# Substitutions in an antibody Fv against a YCII-like protein

The target was the YCII-like domain-containing protein from Clostridium acidurici.

Target sequence: MQIITIYIRIYADDKKLKGVKAMILYVTILETIDAEKDNEVLEEHIAFLNQKLEEGTLVAKGPFTDHTGGLMIYKANSIDEARKIIETDPAVRDNTRKISLLKEWKSTLEV

Starting Fv, numbered sequentially along each chain: VH: EVQLQESGPSLVKPSQTLSLTCSVTGDSITDDFWNWIRKFPGNKLEYMGYINYDGITKYSPSLKSRISITRDTSKNQHYLQLNSVTSEDTATYYCASSAWDDPGYLDYWGQGTTLTVSS VL: DIVMTQSHKFMSTSVGHRVSITCKASQDIGKALAWYQQKPGQSPKLLIYWASNRHTGVPDRFTGSGSGTDFTLTISNVQSEDLADYFCQQALRRPLTFGGGTKLEIK

Here is the predicted structure of the unmutated complex.
Amino acid sequence: MQIITIYIRIYADDKKLKGVKAMILYVTILETIDAEKDNEVLEEHIAFLNQKLEEGTLVAKGPFTDHTGGLMIYKANSIDEARKIIETDPAVRDNTRKISLLKEWKSTLEV
Amino acid sequence: EVQLQESGPSLVKPSQTLSLTCSVTGDSITDDFWNWIRKFPGNKLEYMGYINYDGITKYSPSLKSRISITRDTSKNQHYLQLNSVTSEDTATYYCASSAWDDPGYLDYWGQGTTLTVSS
Amino acid sequence: DIVMTQSHKFMSTSVGHRVSITCKASQDIGKALAWYQQKPGQSPKLLIYWASNRHTGVPDRFTGSGSGTDFTLTISNVQSEDLADYFCQQALRRPLTFGGGTKLEIK
């Protein structure tokens, strides 16, 4: 598997490009509550994330290397909408993970 | 690129323990998931269980009382033990890798090793 | 456990034809479905994941479709090397379960 590194080049001129629109995204951390129960729901959780990736609702996902949970980045129209989507995740629904962070993130990513 | 090779005895007596080795090259077993699957006479596939990059195991419920999957990260090998075998455990045994981020899909398989349980 | 059923144990076709192999899940699995090919004397090879995504190196003539409970692997322009057993597998819930297989024969 090749890793494609995307470099975002920020123009260093004092002239800021007016009209460059920041993407409003929602960053969440799902902290693992019970590792054994989490492992039991893992494939269902991944299937949920894959569906959201396919729909364009999920921008990014991945586990932390210290095994405490994972980070997901969502598109939504509000933090309330984001929370409602996140709460349908099998891992959150079944209380194998909890939302330890949910923040609106003004991002330079273009998705 | 990742290659898997099963090894072990081809014949085991009833009530004994089946022990198989999967040798992995081209990837570290501290990455991804490492699975065991068997194929019975009659062409039926059965998923048995895995050991993942953290050494966490999960077993199919029908085998849970008899199965053990372990690893040796220094040898880049993982191992299958199946206790108290009967003739119903006669099968071709495969090890397979699956991706850390989508482990339900068995990306690469070993060539398989046929094991017969016979008195 | 989620039961995967392939209703046709055998199918026969000719080179250059199109064949469709079906798989039914006992409950809604969304798109969490894989197809494997096992040629004679070889180990299984992943063809399709997430119902329709081709795995690395799989020719375009292999197409997966369906969602929910009904899934199809379509092989267009069948080649002689496509002689194999084809298995579906659900990837939604453990234990992972396989269909009974469909043996494709080439006349």

Nothing here was measured: the structures and outcomes are all computational predictions.

## 1. Heavy-chain K58L + G104A

Heavy-chain K58L in CDR-H2 and G104A in CDR-H3 were together computed to be favorable, and the variant replaced the starting design as the baseline. The lysine had only grazed target N39 and E40, whereas the leucine settled against N39. The alanine, like the glycine before it, just brushed target E43, and heavy-chain Y50 lost its hydrogen bond to target N39. Closer packing at position 58 or a less flexible CDR-H3 could explain the gain, but neither substitution was tested alone.

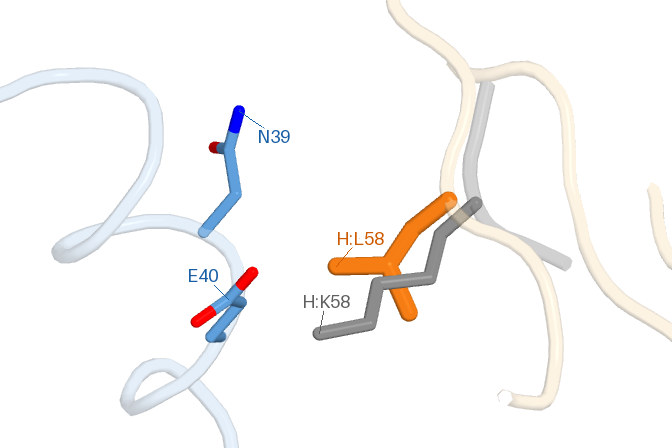
Heavy-chain K58L near target N39 and E40, with the old side chain in gray, the new one in orange and target residues in blue. Throughout, dashed lines are the polar contacts of just the one model drawn; the text follows the consensus of the predictions, so the two can differ.

## 2. Light-chain L92H

Light-chain L92H, in CDR-L3, ranked lower than the baseline and was dropped. The backbone hydrogen bond between this position and target E44 survived, but histidine did not reproduce the leucine's packing against E44. A flat, polar ring may fit the aliphatic part of that glutamate less well.

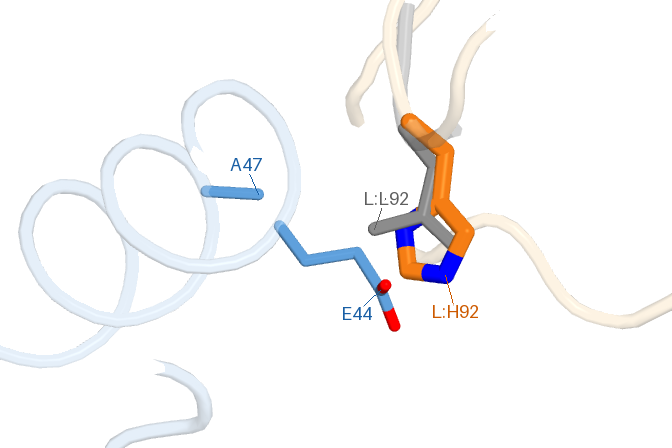
Light-chain L92H beside target E44 and A47.

## 3. Heavy-chain Y50R

With heavy-chain Y50R in CDR-H2, the Fv was predicted to bind more tightly, and this became the baseline. The tyrosine had been making only marginal contact with target N39 and E43. Arginine hydrogen-bonded to both the backbone and the side chain of N39 and formed a salt bridge with E43, while heavy-chain P103 gained packing against target L42. A guanidinium group combines several hydrogen-bond donors with a positive charge, which probably suits this cluster of carbonyl and carboxylate oxygens.

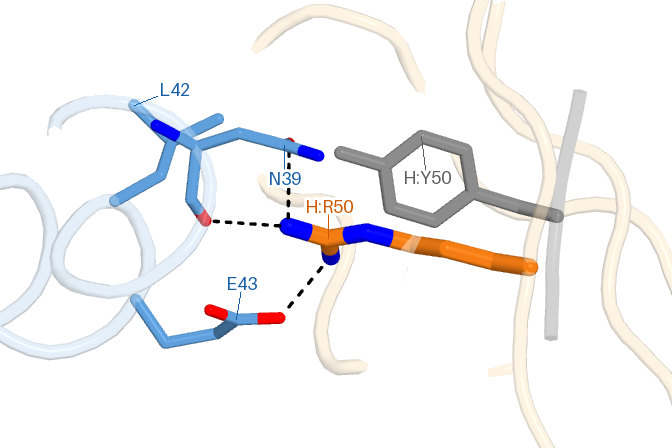
Heavy-chain Y50R with target N39, L42 and E43.

## 4. Heavy-chain L58F

Heavy-chain L58F came out behind in the prediction, so leucine stayed. In the baseline, that leucine now rested against target E40; phenylalanine lost this contact and only skimmed target N39. Light-chain R93 gained packing with target E44, and light-chain R94 a hydrogen bond to the target N39 backbone, but these evidently did not compensate. The rigid ring may be the wrong shape for this patch of helix.

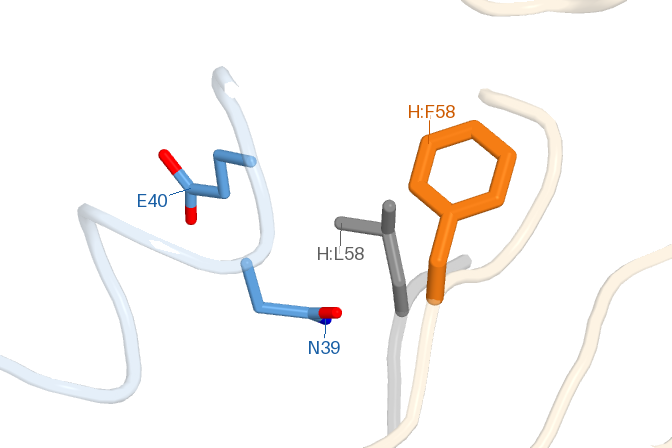
Heavy-chain L58F next to target N39 and E40.

## 5. Heavy-chain D102S + light-chain W50R

The pairing of heavy-chain D102S in CDR-H3 with light-chain W50R in CDR-L2 was computed to be unfavorable, and neither was kept. The aspartate had hydrogen-bonded to target N50, while serine made no lasting contact. The tryptophan had lain across target A47, N50 and Q51 and hydrogen-bonded to E54, while arginine merely grazed N50. Both positions lost interactions, so this variant could not apportion the cost.

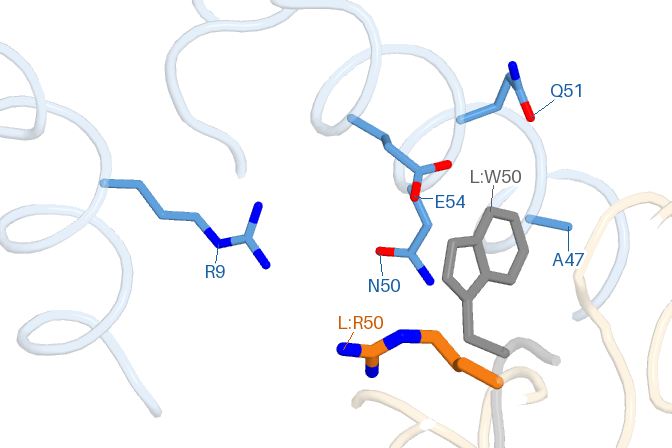
Light-chain W50R with target R9, A47, N50, Q51 and E54.

## 6. Light-chain A32D

The variant carrying light-chain A32D in CDR-L1 was predicted to bind more weakly and was set aside. Alanine had made no consistent contact, and aspartate reached target A47. Light-chain W50, however, lost its packing with target A47 and Q51 while gaining some with E54, and heavy-chain D102 lost its hydrogen bond to target N50. The added carboxylate seems to have intruded on surface that the tryptophan covered better.

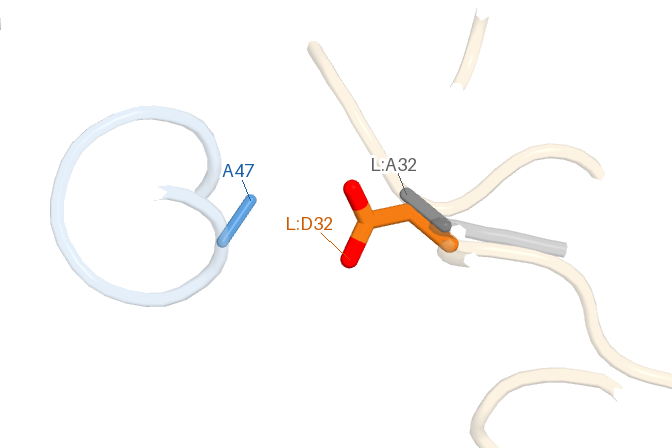
Light-chain A32D and target A47.

## 7. Heavy-chain Y53F + light-chain L92T

Heavy-chain Y53F in CDR-H2, combined with light-chain L92T, ranked lower and left the baseline unchanged. Phenylalanine leaned on target H67 as tyrosine had, and threonine kept the backbone hydrogen bond with target E44. The losses lay elsewhere: light-chain R93 gave up its salt bridge to target E44, and light-chain W50 its packing with target A47. A β-branched residue next to R93 might have shifted CDR-L3, although a cost from removing the tyrosine hydroxyl cannot be excluded.

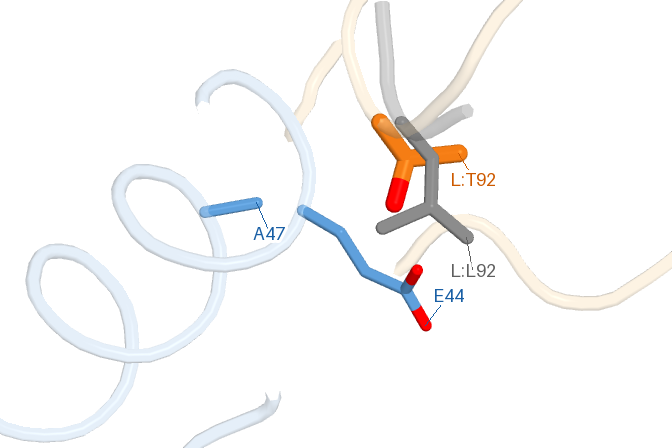
Light-chain L92T near target E44 and A47.

## 8. Heavy-chain Y53E + P103V

Heavy-chain Y53E + P103V, in CDR-H2 and CDR-H3, came out behind in the prediction and was discarded. Glutamate stayed against target H67 and added a hydrogen bond to it. Valine retained the proline's packing with target L42 and I46 and extended it to E43. These contacts do not explain the result; losing proline's backbone restraint and adding negative charge near an acidic surface are both possible causes.

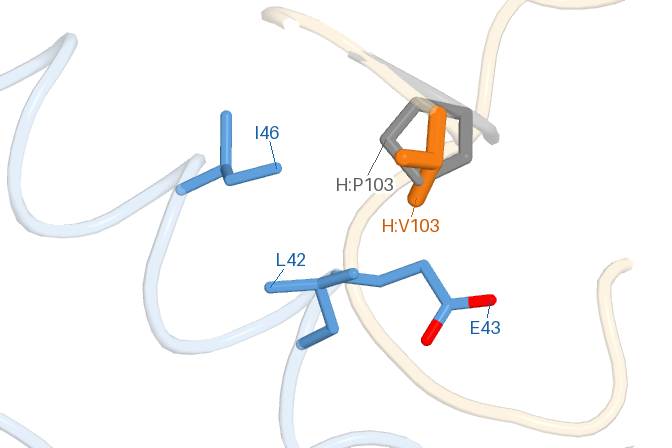
Heavy-chain P103V with target L42, E43 and I46.

## 9. Heavy-chain L58M + light-chain L92Y

Weaker binding was predicted for heavy-chain L58M + light-chain L92Y, so both leucines remained. Methionine made only glancing contact with target N39 and E40, where leucine had sat firmly against E40. Tyrosine preserved the backbone hydrogen bond to target E44 and added packing with A47, and light-chain R93 gained packing with E44. The looser fit at heavy-chain position 58 echoed variant 4 and may have outweighed these additions, though the substitutions were not separated.

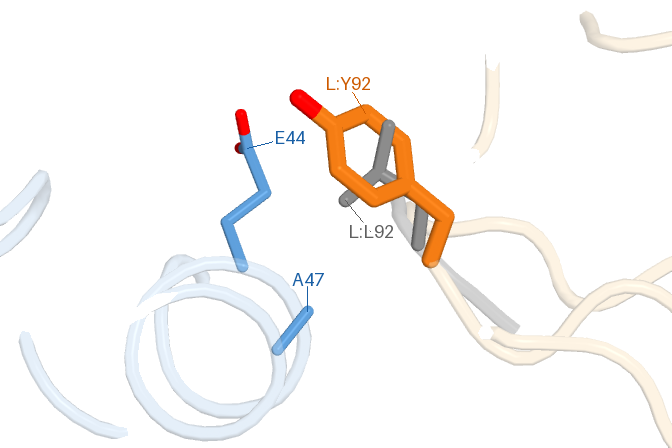
Light-chain L92Y alongside target E44 and A47.

## 10. Heavy-chain I56Y + light-chain W50N

Heavy-chain I56Y in CDR-H2, together with light-chain W50N, was computed to be unfavorable and was not carried forward. Tyrosine lay against target A35, where isoleucine had contacted E36. Nearby, heavy-chain N52 gained a hydrogen bond to target N39, and heavy-chain D54 lost its bond to target H67. On the light chain, the small asparagine only brushed target N50 and E54. Giving up the indole's broad footprint is a plausible cause, but the CDR-H2 changes may also have mattered.

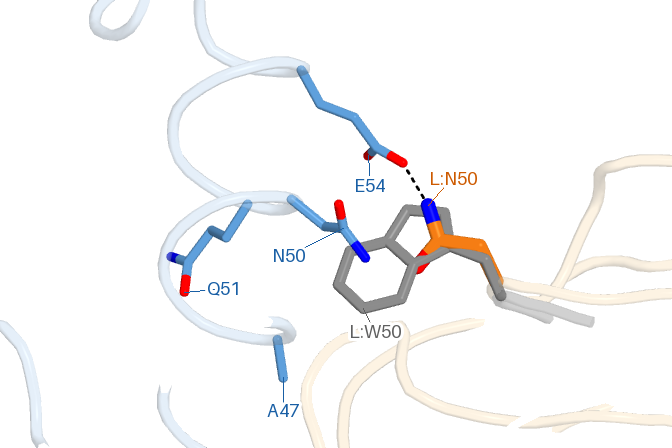
Light-chain W50N facing target A47, N50, Q51 and E54.

## 11. Light-chain Y49F

The light-chain framework substitution Y49F ranked about level with the baseline and was not adopted. Neither ring made a persistent contact with the target. Although this position adjoins light-chain W50, its hydroxyl appeared to contribute little to the interface.

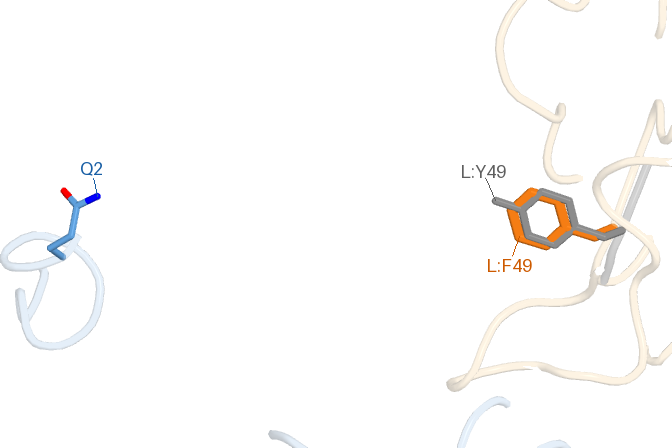
Light-chain Y49F with target Q2.

## 12. Heavy-chain A104H

Heavy-chain A104H came out far behind in the prediction, and alanine was retained. Where alanine had lightly touched target E43, histidine hydrogen-bonded to the E43 backbone and pressed against E43, I46 and A47. In exchange, heavy-chain P103 lost its packing with target I46, light-chain W50 lost its packing with target A47, and light-chain L92 lost its backbone hydrogen bond to target E44. The ring probably acted as a wedge, making contacts of its own while displacing the surrounding loops.

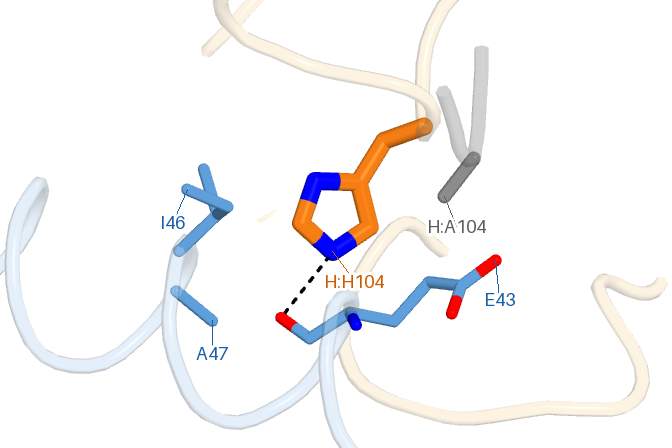
Heavy-chain A104H with target E43, I46 and A47.

## 13. Light-chain W50R

Tested alone, light-chain W50R was predicted to weaken binding and was rejected. Arginine lay against target N50 but reproduced neither the tryptophan's packing with A47 and Q51 nor its hydrogen bond to E54. No salt bridge with E54 appeared either, so a nearby opposite charge did not guarantee a pairing. This substitution was thus unfavorable even without the heavy-chain D102S of variant 5.

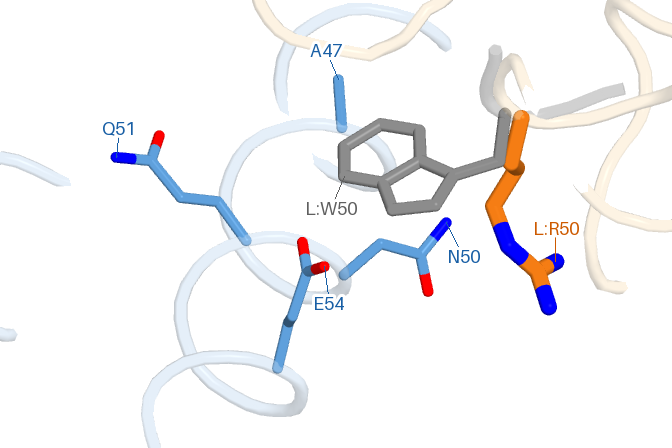
Light-chain W50R opposite target A47, N50, Q51 and E54.

## 14. Heavy-chain R50Y + D107G

Heavy-chain R50Y + D107G, a reversion joined to a CDR-H3 substitution, ranked lower and was dropped. The restored tyrosine only skirted target N39, L42 and E43, without the arginine's hydrogen bonds or salt bridge. Packing also disappeared between heavy-chain Y53 and target H67, and between heavy-chain P103 and target L42. Heavy-chain position 107 did not engage the target as either residue. Given variant 3, the reversion is the likelier cause, although glycine could have affected the loop indirectly.

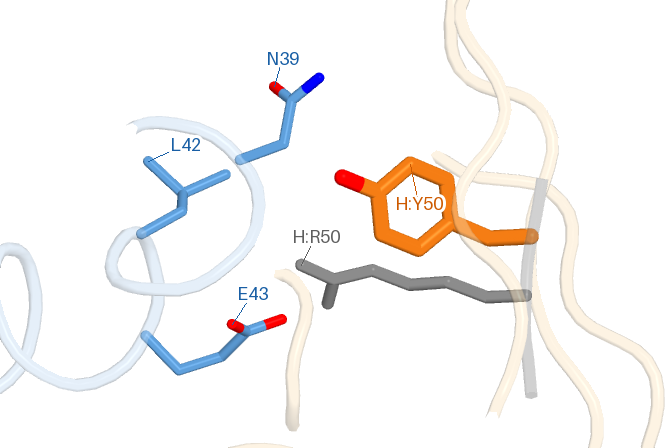
Heavy-chain R50Y near target N39, L42 and E43.

## 15. Heavy-chain T57V

Heavy-chain T57V, in CDR-H2, was computed to be roughly neutral, and threonine stayed. Both residues made only faint contact with target N39. Valine has nearly the same shape as threonine, with a methyl in place of the hydroxyl, so the result suggests that this hydroxyl mattered little.

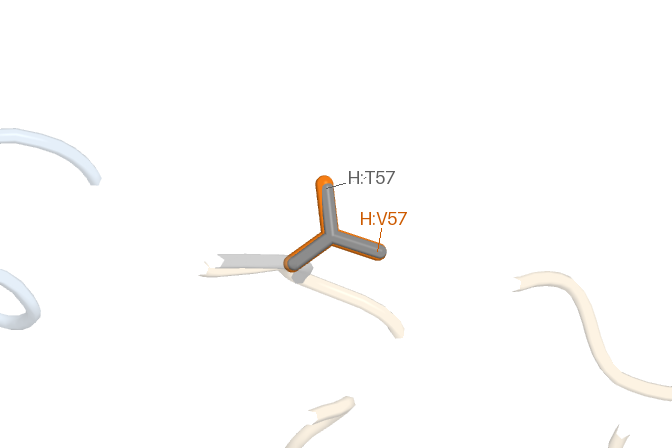
Heavy-chain T57V, with no target residue near enough to be drawn.

## 16. Heavy-chain F33M + light-chain K31R

Heavy-chain F33M in CDR-H1, paired with light-chain K31R in CDR-L1, came out ahead in the prediction and became the baseline. Methionine only grazed target N39 and L42, whereas phenylalanine had rested on L42. Arginine kept the lysine's salt bridge to target E54 but not its packing there.

The gains appeared at other positions. Heavy-chain W100 spread onto target T65 and H67, and light-chain W50 added packing with target E54. Meanwhile, heavy-chain D54 lost its hydrogen bond and packing with target H67, and heavy-chain D102 lost its bond to target N50. The interface may have resettled, trading aspartate contacts for more tryptophan coverage, but neither substitution can be credited individually.

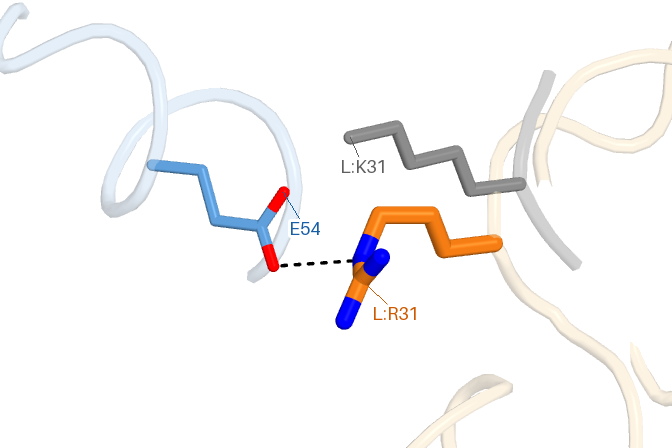
Light-chain K31R beside target E54.

## 17. Heavy-chain R50S

With heavy-chain R50S, the Fv was predicted to bind far more weakly, so arginine remained. Serine made no stable contact, which removed the hydrogen bonds to target N39 and the salt bridge to E43. Light-chain W50 also lost its packing with target E54. Heavy-chain D54 regained its contacts with target H67, and light-chain L92 its packing with target E44, without rescuing the variant. Serine is polar, but presumably lacks the reach and charge this site calls for.

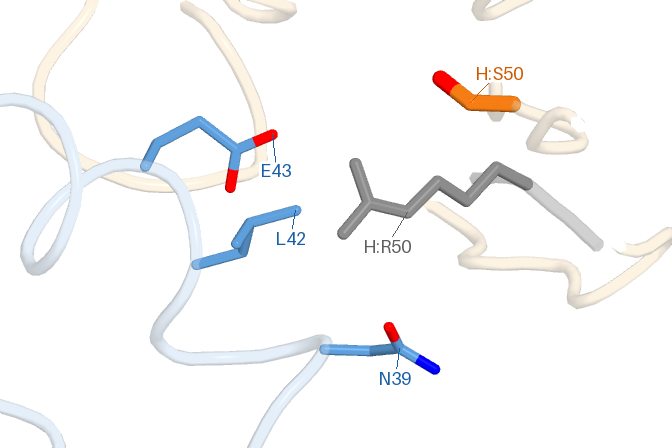
Heavy-chain R50S with target N39, L42 and E43.

## 18. Light-chain L96N

Light-chain L96N, in CDR-L3, came out about even in the prediction and was not kept. Leucine and asparagine each just reached target E43, and light-chain L92 gained packing with target E44. With so little direct contact, this position seemed to tolerate a polar residue of similar size.

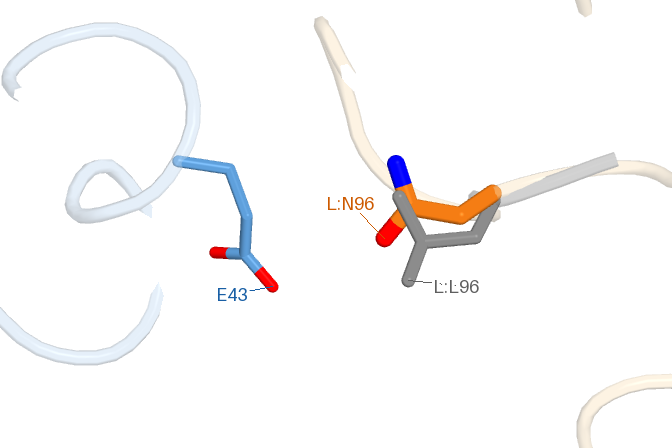
Light-chain L96N next to target E43.

## The final design

The best design overall was variant 16, carrying heavy-chain F33M + Y50R + K58L + G104A and light-chain K31R. It ranked far higher than the starting Fv, and its interface was predicted with confidence.

Final sequence: VH: EVQLQESGPSLVKPSQTLSLTCSVTGDSITDDMWNWIRKFPGNKLEYMGRINYDGITLYSPSLKSRISITRDTSKNQHYLQLNSVTSEDTATYYCASSAWDDPAYLDYWGQGTTLTVSS VL: DIVMTQSHKFMSTSVGHRVSITCKASQDIGRALAWYQQKPGQSPKLLIYWASNRHTGVPDRFTGSGSGTDFTLTISNVQSEDLADYFCQQALRRPLTFGGGTKLEIK

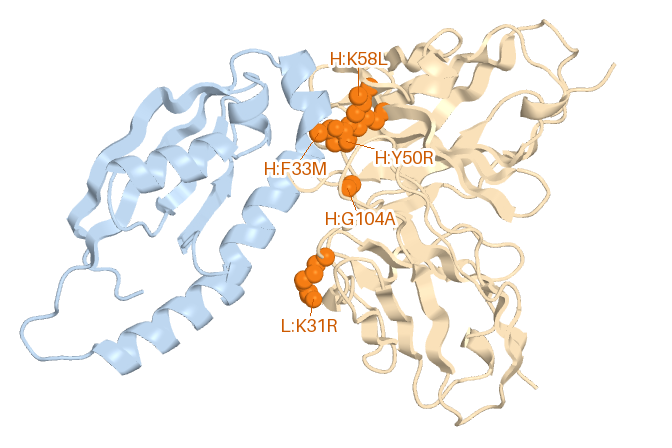
The whole final complex, with the target in pale blue, the binder in pale orange and the side chains that differ from the start as orange spheres.

## What the predictions favor against this target

The clearest preference was for arginine at heavy-chain position 50, where a long, positively charged donor could engage target N39 and E43 together. Tyrosine ranked lower there, and serine far lower. At light-chain position 50, the predictions favored tryptophan, whose broad ring covered target A47, N50, Q51 and E54 while hydrogen-bonding to E54. Variants with arginine or asparagine there fell behind.

Compact nonpolar residues fitted along the target's helical surface: heavy-chain I56 against A35 and E36, L58 against E40, P103 against L42, E43 and I46, and A104 against E43. Single substitutions supported leucine over phenylalanine at position 58 and, strongly, alanine over histidine at 104. Positions 56 and 103 were changed only in pairs, so their preferences are less certain.

The light chain met the target's glutamates with arginines: R31 formed a salt bridge with E54, R93 formed one with E44, and R94 lay against E40. Light-chain L92 held target E44 through the backbone, and no variant replacing it ranked higher. Heavy-chain aromatics covered the adjoining strand and loop, with W100 on target P63, T65 and H67 and Y53 on H67, although W100 itself was never varied.

The predictions argue against replacing either chain's position 50 residue with the alternatives tried, adding bulk at heavy-chain 104, or placing aspartate at light-chain 32. Conservative substitutions with little or no target contact made little difference. A new contact was not enough in itself, since several variants gained one, lost others nearby and ranked lower.